The binder in this walk-through covers a patch of β-strands, a neighboring helix and the loop leading into it, on a DUF4258 domain-containing protein from Actinomycetes. This surface mixes nonpolar side chains with polar and charged ones.

The target's sequence is: MVMDSYLFVEKTYENLATSGIPPLAVTDVLYSTPTVRRHFGSSLQVAGQDRDGAWLAVALVEDDDDDTYTVTGARHLDDDEIDAITRIIEKEER

The binder is a nanobody, and it starts as: QVQLQESGGGLVQPGGSLRLSCAASGTNFNLFAMGWYRQAPGKERELVASIGVLGFTKYAESVEGRFTISRDNVKNTLYLQMNSLKPEDTAMYYCRDKDTGSWGQGTQVTVSS

In silico complex, binder last:
Amino acid sequence: MVMDSYLFVEKTYENLATSGIPPLAVTDVLYSTPTVRRHFGSSLQVAGQDRDGAWLAVALVEDDDDDTYTVTGARHLDDDEIDAITRIIEKEER
Amino acid sequence: QVQLQESGGGLVQPGGSLRLSCAASGTNFNLFAMGWYRQAPGKERELVASIGVLGFTKYAESVEGRFTISRDNVKNTLYLQMNSLKPEDTAMYYCRDKDTGSWGQGTQVTVSS
């Protein structure tokens, strides 16, 4: 298994502040289980929970280096999104 | 903050197809749940289709199987592929960022013989 590298740049912190999401909550999601991950071209989106149980989506863009992603922002999931994610997780956990 | 610009509307015969586009700017598009809405004259604006940040979709019963919502996070563009169009689909179609509540200006779709 290849470990991903996650970069937090100045724009990351600006976007997180706008969303009201602390960088630690993003780290929680990126390293937690279970998560749902989706690639859309060079962007990666990860949904999971922080340590307080809040459901977040984290958006990332692939860097030129393999397995390096810059965090571009994060957002709280809406109820429809949470419903979809939890159904996928339940299916995979059995 | 997001700015939304719809395009691709037009006049089409019943049974025809159209593809609507919604260009987003001034925002981190790949974080938002997005939707297409429509409003026919004299009616309330209604949800047609939505797509979550991870690509999960939801459709109004009246369009399921005929319309497909999709997104391109590289181009910051939301799409609505409309097949098997009916006169009842005639409406102004709007793109919306469901999280901020921002609306596009709309693009007219007219399905008529």
């Amino acid at each position: 298994m290849v470990m991903d590298s996650y970069l937090f740049v100045e724009k990351t912190y600006e976007n997180l502040a706008t969303s009201g999401i602390p960088p630690l909550a993003v780290t929680d999601v990126l390293y937690s289980t279970p998560t749902v991950r989706r690639h859309f071209g060079s962007s990666l989106q990860v949904a999971g929970q922080d340590r307080d149980g809040a459901w977040l989506a984290v958006a990332l863009v692939e860097d030129d280096d393999d397995d390096t992603y810059t965090v571009t922002g994060a957002r709280h999931l809406d109820d429809d999104e949470i419903d979809a994610i939890t159904r996928i997780i339940e299916k995979e956990e059995r | 903050q997001v700015q939304l610009q719809e395009s691709g509307g037009g006049l089409v015969q019943p049974g025809g197809s159209l593809r609507l586009s919604c260009a987003a700017s001034g925002t981190n598009f790949n974080l938002f749940a997005m939707g297409w809405y429509r409003q026919a004259p004299g009616k309330e604006r209604e949800l047609v289709a939505s797509i979550g940040v991870l690509g999960f979709t939801k459709y109004a019963e009246s369009v399921e199987g005929r319309f497909t919502i999709s997104r391109d996070n590289v181009k910051n563009t939301l799409y609505l592929q409309m097949n098997s169009l009916k006169p009842e689909d005639t409406a102004m179609y709007y793109c919306r960022d469901k999280d901020t509540g921002s609306w596009g200006q709309g693009t007219q779709v007219t399905v008529s013989s």

Residues are numbered sequentially along each chain, without an antibody numbering scheme. Every structure and binding outcome here comes from computation, not measurement.

At the start, the binder's CDR1 loop lies against the target's strands, CDR2 reaches across both strands and helix, and CDR3 supplies a salt bridge to target R75. Each round alters the running best, and its substitutions are carried forward only if the prediction improves.

## Round 1: F32Y

Binder F32, in CDR1, only grazes target R75. Once F32Y is made, the predicted interaction with the target stays about as it is in the starting design. The tyrosine also just grazes R75, so its hydroxyl seems to add little. Elsewhere, binder K98 gains a salt bridge to target D78, while binder D99 loses its bridge to R75.

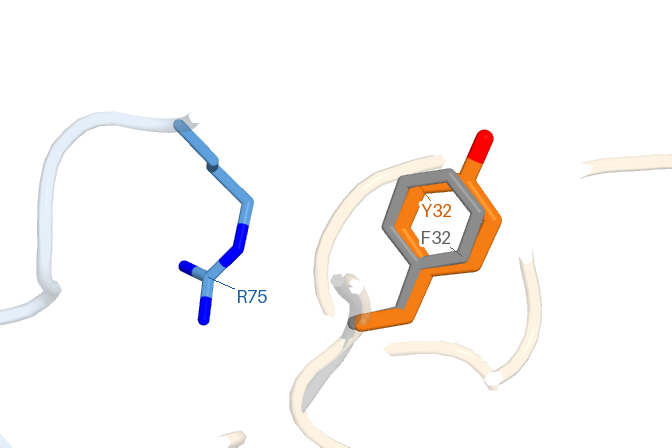
F32Y beside target R75, with the old side chain in gray, the new one in orange and the target's residues in blue. The close-ups each come from a single predicted structure, whose polar contacts are dashed; the text counts only contacts that most of the models share.

## Round 2: V53F

In CDR2, V53 rests against target A57 and makes a backbone hydrogen bond to target E81. The V53F variant's modeled grip is scarcely tighter or looser than before. The ring reaches target Q45, V46, A47, A57 and L77, but the hydrogen bond disappears, so gain and loss may cancel.

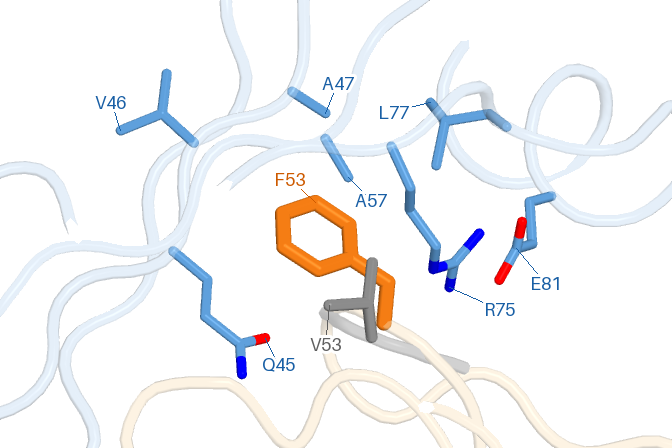
V53F among target Q45, V46, A47, A57, L77 and E81.

## Round 3: N30S

Binder N30, in CDR1, has a backbone hydrogen bond to target Q45. What is modeled here is N30S, and it appears to leave binding essentially unaffected. Serine finds no lasting partner and binder K58 loses its salt bridge to target D80, but binder V74 now meets target V61, perhaps compensating.

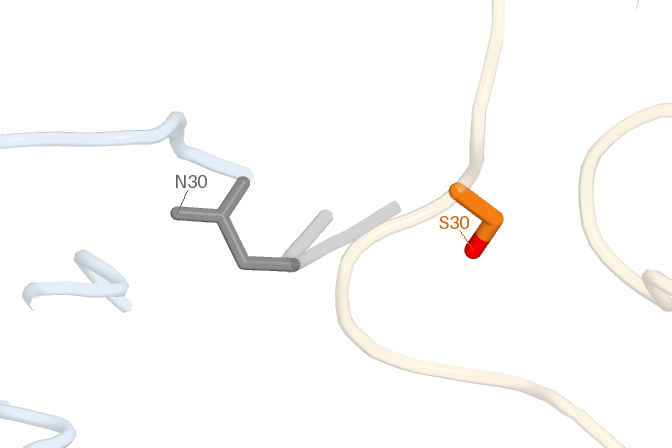
N30S, with the old binder laid onto the new pose and no target residue near enough to draw.

## Round 4: L54D

CDR2's L54 nestles among target V36, R38, Q45 and I85, between strands and helix. As a result of L54D, predicted affinity decreases. The variant cannot be placed reliably on the target, so its contacts are unknown. A likely cause is the cost of burying a charge where a nonpolar side chain sat.

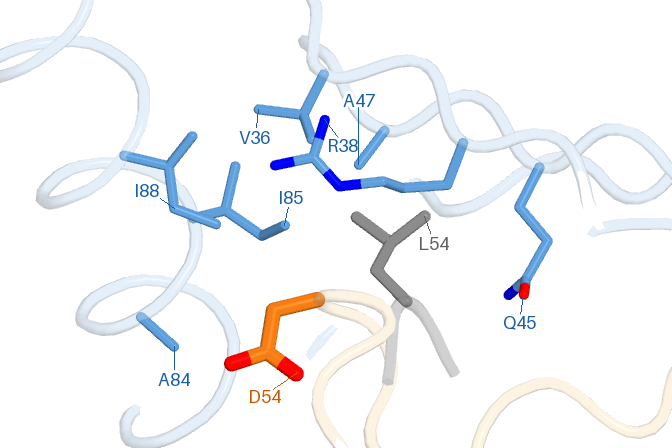
L54D with target V36, R38, Q45, A47 and I85.

## Round 5: N30G and L31G

Two CDR1 side chains are removed together. N30 bonds through the backbone to target Q45, while L31 lies against target A59, G73 and A74 and has a backbone hydrogen bond to R75. Computed binding strength for the double glycine variant seems level with the running best. Both glycines skim target Q45, and G30 also skims A59. The thinner contacts do not explain this tolerance.

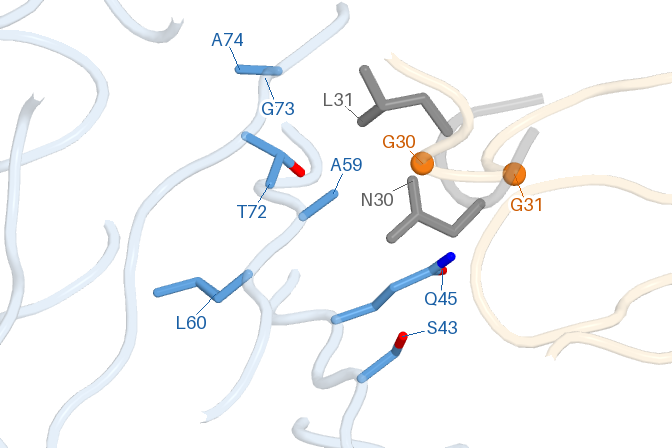
N30G and L31G near target Q45, A59, G73 and A74.

## Round 6: G52N

Here G52N is examined, at a CDR2 glycine that only brushes target E81. Predicted binding is diminished by it. No trustworthy arrangement of the complex emerges, so any reason is tentative: the loop may lack room for a side chain, or need a backbone shape that glycine adopts easily.

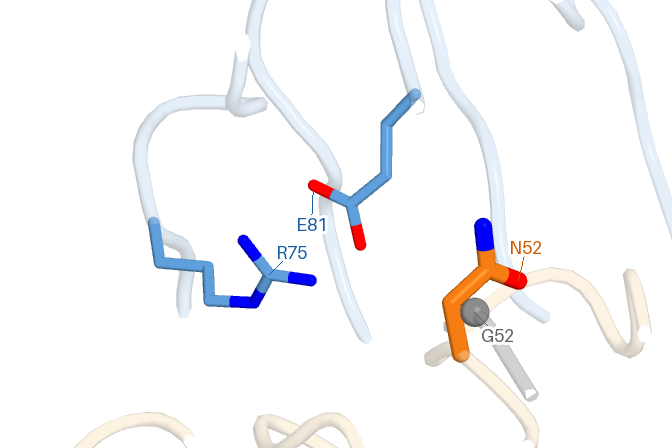
G52N beside target R75 and E81.

## Round 7: L31A

This substitution shortens the CDR1 leucine that covers target A59, G73 and A74. Once L31A is made, the modeled interaction is roughly preserved. Alanine keeps only a glancing contact with target Q45. Together with round 5, this suggests that the starting design depends little on the leucine.

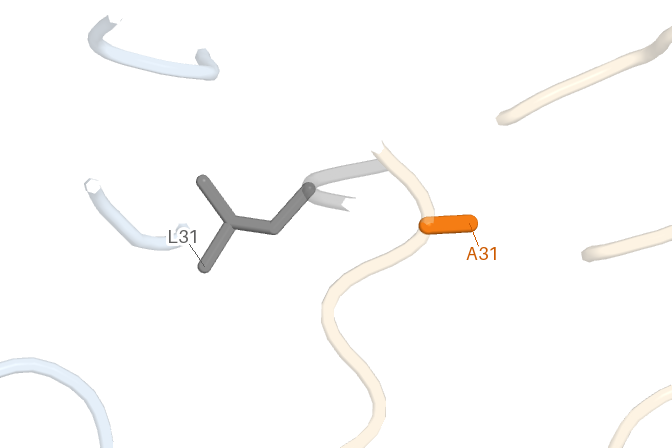
L31A, with the old binder superimposed on the new pose and no target residue within drawing range.

## Round 8: F56L and K98A

CDR2's F56 leans on A84, I85 and I88 of the target helix, whereas CDR3's K98 has no regular partner. With F56L and K98A, the predicted grip is about as tight as before. L56 just reaches target A84, and A98 stays unengaged. The contacts leave unclear why giving up the ring costs so little. The starting design is still the running best.

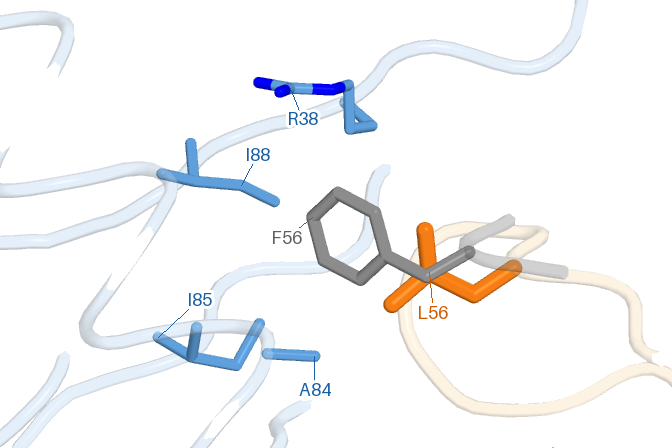
F56L with target R38, A84, I85 and I88.

## Round 9: D99N

CDR3's D99 forms a salt bridge with target R75. What is modeled in this case is D99N, and it appears to enhance binding, making this the running best. The neutral amide still lies against R75, and binder K98 gains a salt bridge to target D80. Removing a negative charge may suit a region that carries target D78, D80 and E81, or may free the neighboring lysine.

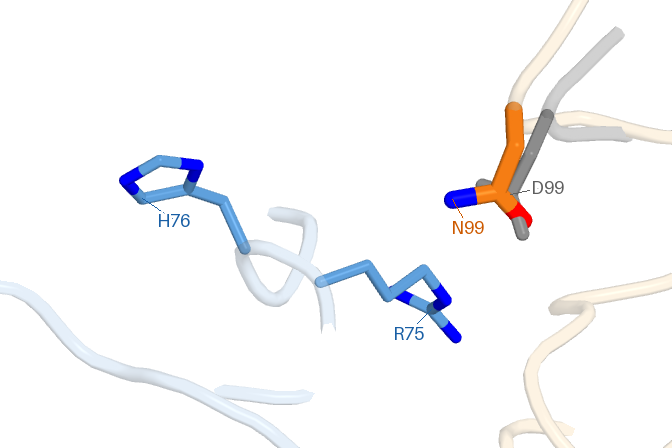
D99N beside target R75 and H76.

## Round 10: N30Q and F32N

In CDR1, N30 has its backbone bond to target Q45, and F32 grazes target R75. As a result of N30Q and F32N, predicted affinity increases, and both join D99N in the running best.

Q30 keeps the backbone bond, adds hydrogen bonds to target Q45 and the backbone of L60, and rests against Q45 and A59. N32 remains marginal, while binder L31 gains contact with target A57. Glutamine's longer reach could be helping, but neither substitution is tested alone, so the gain belongs to the pair.

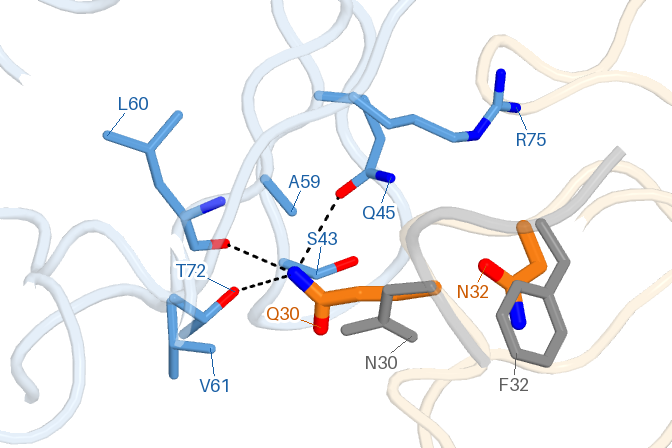
N30Q and F32N near target S43, Q45, A59, L60 and R75.

## Round 11: L54F

Binder L54 now touches target V36, R38, Q45, A47 and I85. Predicted binding strength for the L54F variant seems lower than for the running best. The ring leaves target V36 and reaches V46 and A57. Binder V53 loses its hold on target A57 and E81, and binder K58 its salt bridge, suggesting that the extra bulk unsettles CDR2.

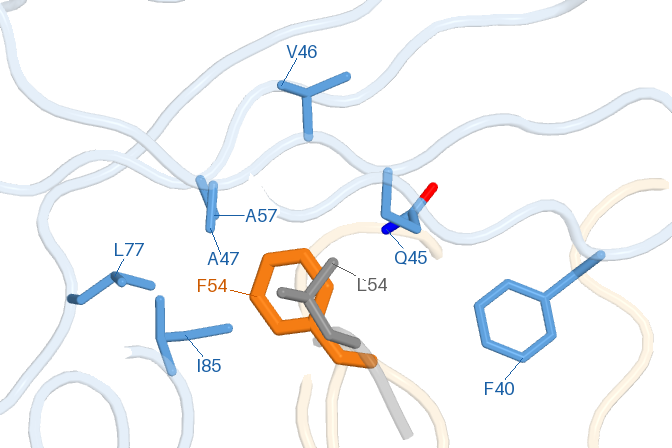
L54F among target Q45, V46, A47, A57 and I85.

## Round 12: L31I and L54F

Here L54F is examined with L31I. Binder L54 occupies the same hollow, and L31 covers target A57, A59, G73 and A74. Modeled binding is diminished by the pair. F54 keeps leucine's partners this time and adds a backbone bond to target Q45, but I31 shifts to target V58, A59 and R75, and binder Q30 loses a hydrogen bond to Q45. Either change of shape could be responsible.

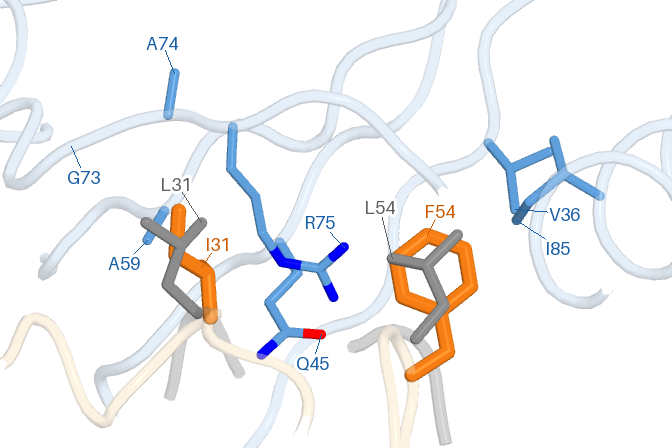
L31I and L54F with target V36, Q45, A59, R75 and I85.

## Round 13: V53I

Binder V53 touches target Q45 and A57 and has its backbone bond to E81. Once V53I is made, the predicted interaction is undermined. Isoleucine meets target A57, L77 and E81 without that bond, and binder Q30 and N99 lose hydrogen bonds too. Since phenylalanine is tolerated in the starting design, shape or the changed surroundings probably matter more than size alone.

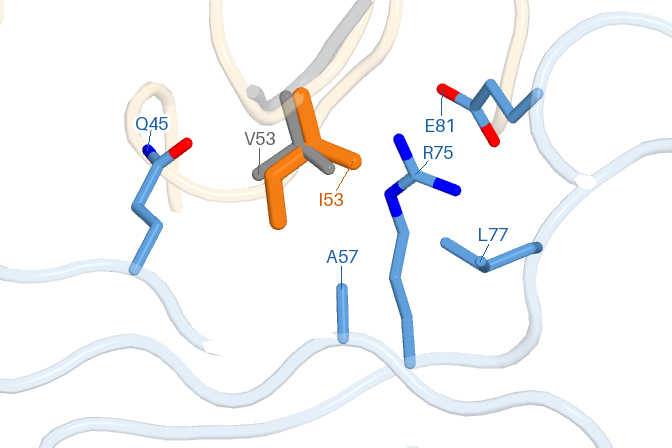
V53I among target Q45, A57, L77 and E81.

## Round 14: L54I

This substitution moves the branch point of binder L54, which contacts target V36, R38, Q45, A47 and I85. The L54I variant's computed grip is looser than before. Of those partners, only R38 and A47 remain. Isoleucine is just as large and similarly nonpolar, so branching next to the backbone seems to fit this hollow less well.

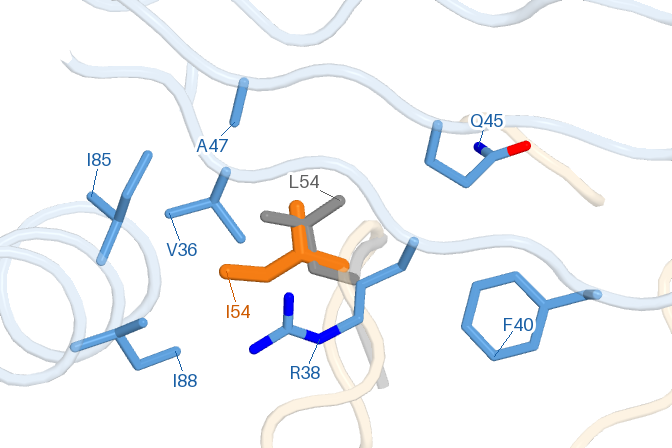
L54I with target V36, R38, Q45, A47 and I85.

## Round 15: G55D

CDR2's G55 makes only faint contact with target F40. The substitution modeled is G55D, and it appears to enhance binding, so it is carried forward. Aspartate settles against F40, and binder V53 gains contact with target L77, E81 and I85, although binder Q30 gives up several interactions. A better-seated CDR2 may outweigh that loss. Nearby target R38 could also favor a negative charge, though no salt bridge is seen.

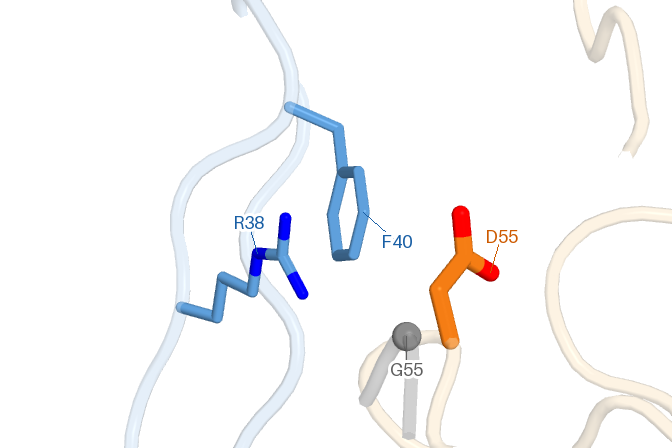
G55D beside target R38 and F40.

## Round 16: L31I

In the new running best, binder L31 covers target A57, A59, G73, A74 and R75. As a result of L31I alone, expected affinity decreases. Isoleucine trades target G73 for V58 and keeps the backbone bond to R75, a small change that hardly explains the result. Given the earlier tolerance of alanine and glycine, an awkward shape may cost more than a missing side chain, or the position may matter more now.

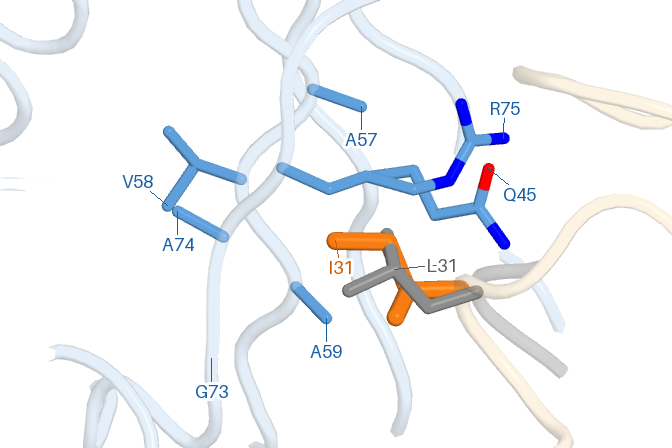
L31I among target A57, V58, A59, G73, A74 and R75.

## Round 17: A33I

CDR1's A33 sits at the fringe of target R75, D78 and E81. Predicted binding strength for the A33I variant seems far lower than for the running best. Isoleucine presses on E81, binder V53 loses target I85, and binder N99 loses its hydrogen bond to R75. A bulky nonpolar group probably crowds this charged patch and screens it from water.

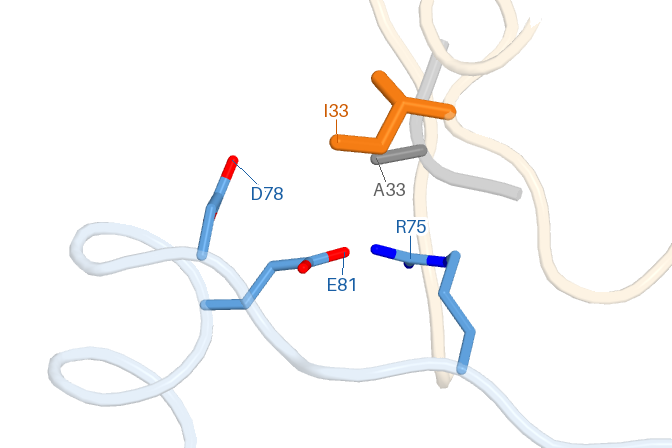
A33I facing target R75, D78 and E81.

## Round 18: L31I and L54F with D55 present

Binder L31 still covers its stretch of strand, while L54 now lies against target V36, R37, R38 and Q45, with backbone bonds to R38 and Q45. Here L31I and L54F are examined together, and computed binding is diminished. I31 leaves target G73 and A74. F54 loses the bond to R38 and reaches target F40, which binder D55 no longer touches. The ring may displace D55, though each substitution has also fared worse alone.

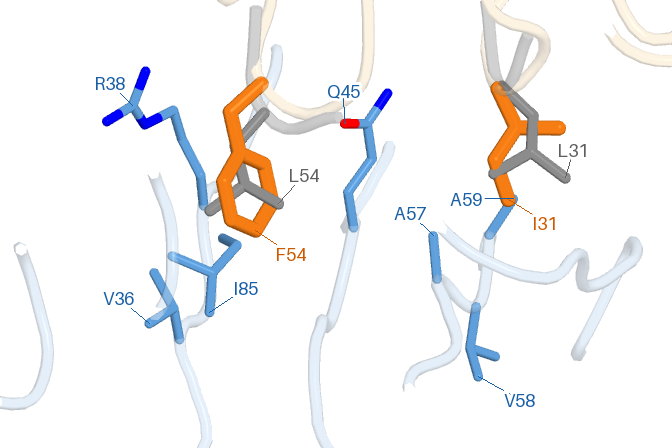
L31I and L54F with target V36, R38, Q45, A57, V58, A59 and I85.

## Round 19: G52A

Binder G52 lightly brushes target R75 and E81. Once G52A adds a methyl group, the predicted interaction is severely undermined. Alanine lies against E81 and binder Q30 regains target A59, but binder V53 loses target I85, K58 sits less closely against target D80, and K98 loses a salt bridge to target D78. As with asparagine in round 6, a side chain here seems to disturb the approach to the helix.

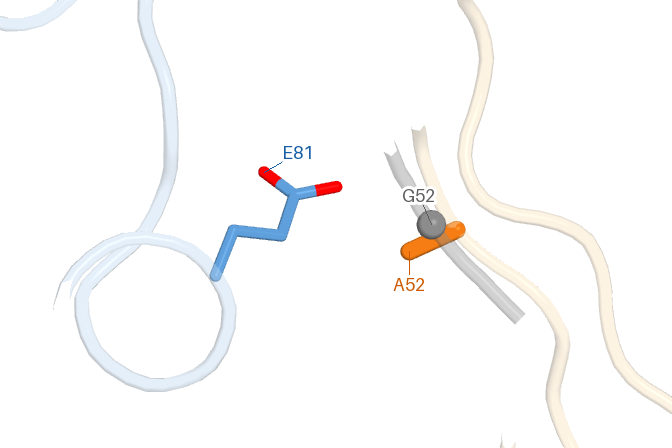
G52A beside target E81.

## The resulting design and its lessons

The overall best is the design from round 15, carrying N30Q, F32N, G55D and D99N. It is predicted to bind far better than the start, and its interface is modeled with confidence.

Its sequence is: QVQLQESGGGLVQPGGSLRLSCAASGTNFQLNAMGWYRQAPGKERELVASIGVLDFTKYAESVEGRFTISRDNVKNTLYLQMNSLKPEDTAMYYCRDKNTGSWGQGTQVTVSS

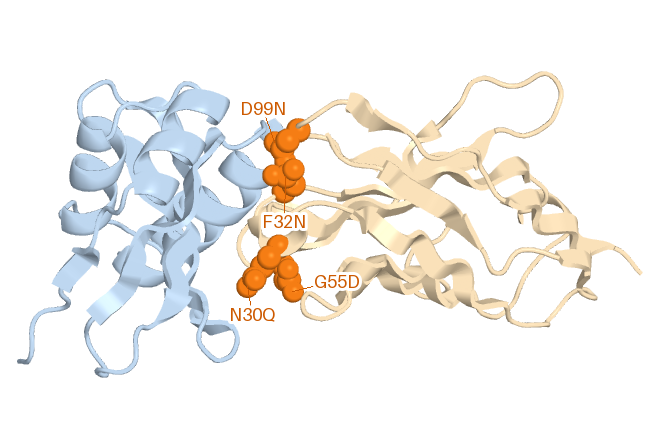
The whole final complex, with the target in pale blue, the binder in pale orange and the side chains that differ from the start as orange spheres.

The predictions favor a binder whose CDR2 fits closely between the target's strands and helix. At binder position 54 they prefer leucine, lying along target V36 to R38 and Q45. Valine suits position 53, against target A57, L77, E81 and I85, and aspartate improves on glycine at 55, beside target F40. Binder F56 covers the helix, although leucine is tolerated there alongside K98A in the starting design.

Around this core, the favored CDR1 has leucine at 31, spread over the strands, and the polar pair Q30 and N32, with Q30 hydrogen bonding to target S43 and Q45. Binder K58 and K98 offer positive charges to target D80 and D78, and a neutral amide at binder position 99 is preferred to an acid, even opposite target R75.

The predictions argue against aspartate, phenylalanine or isoleucine at binder position 54, and against isoleucine at 31 or 53. Above all, they favor keeping the binder small where it faces target E81, with glycine at 52 and alanine at 33, since added bulk there brings the largest predicted losses.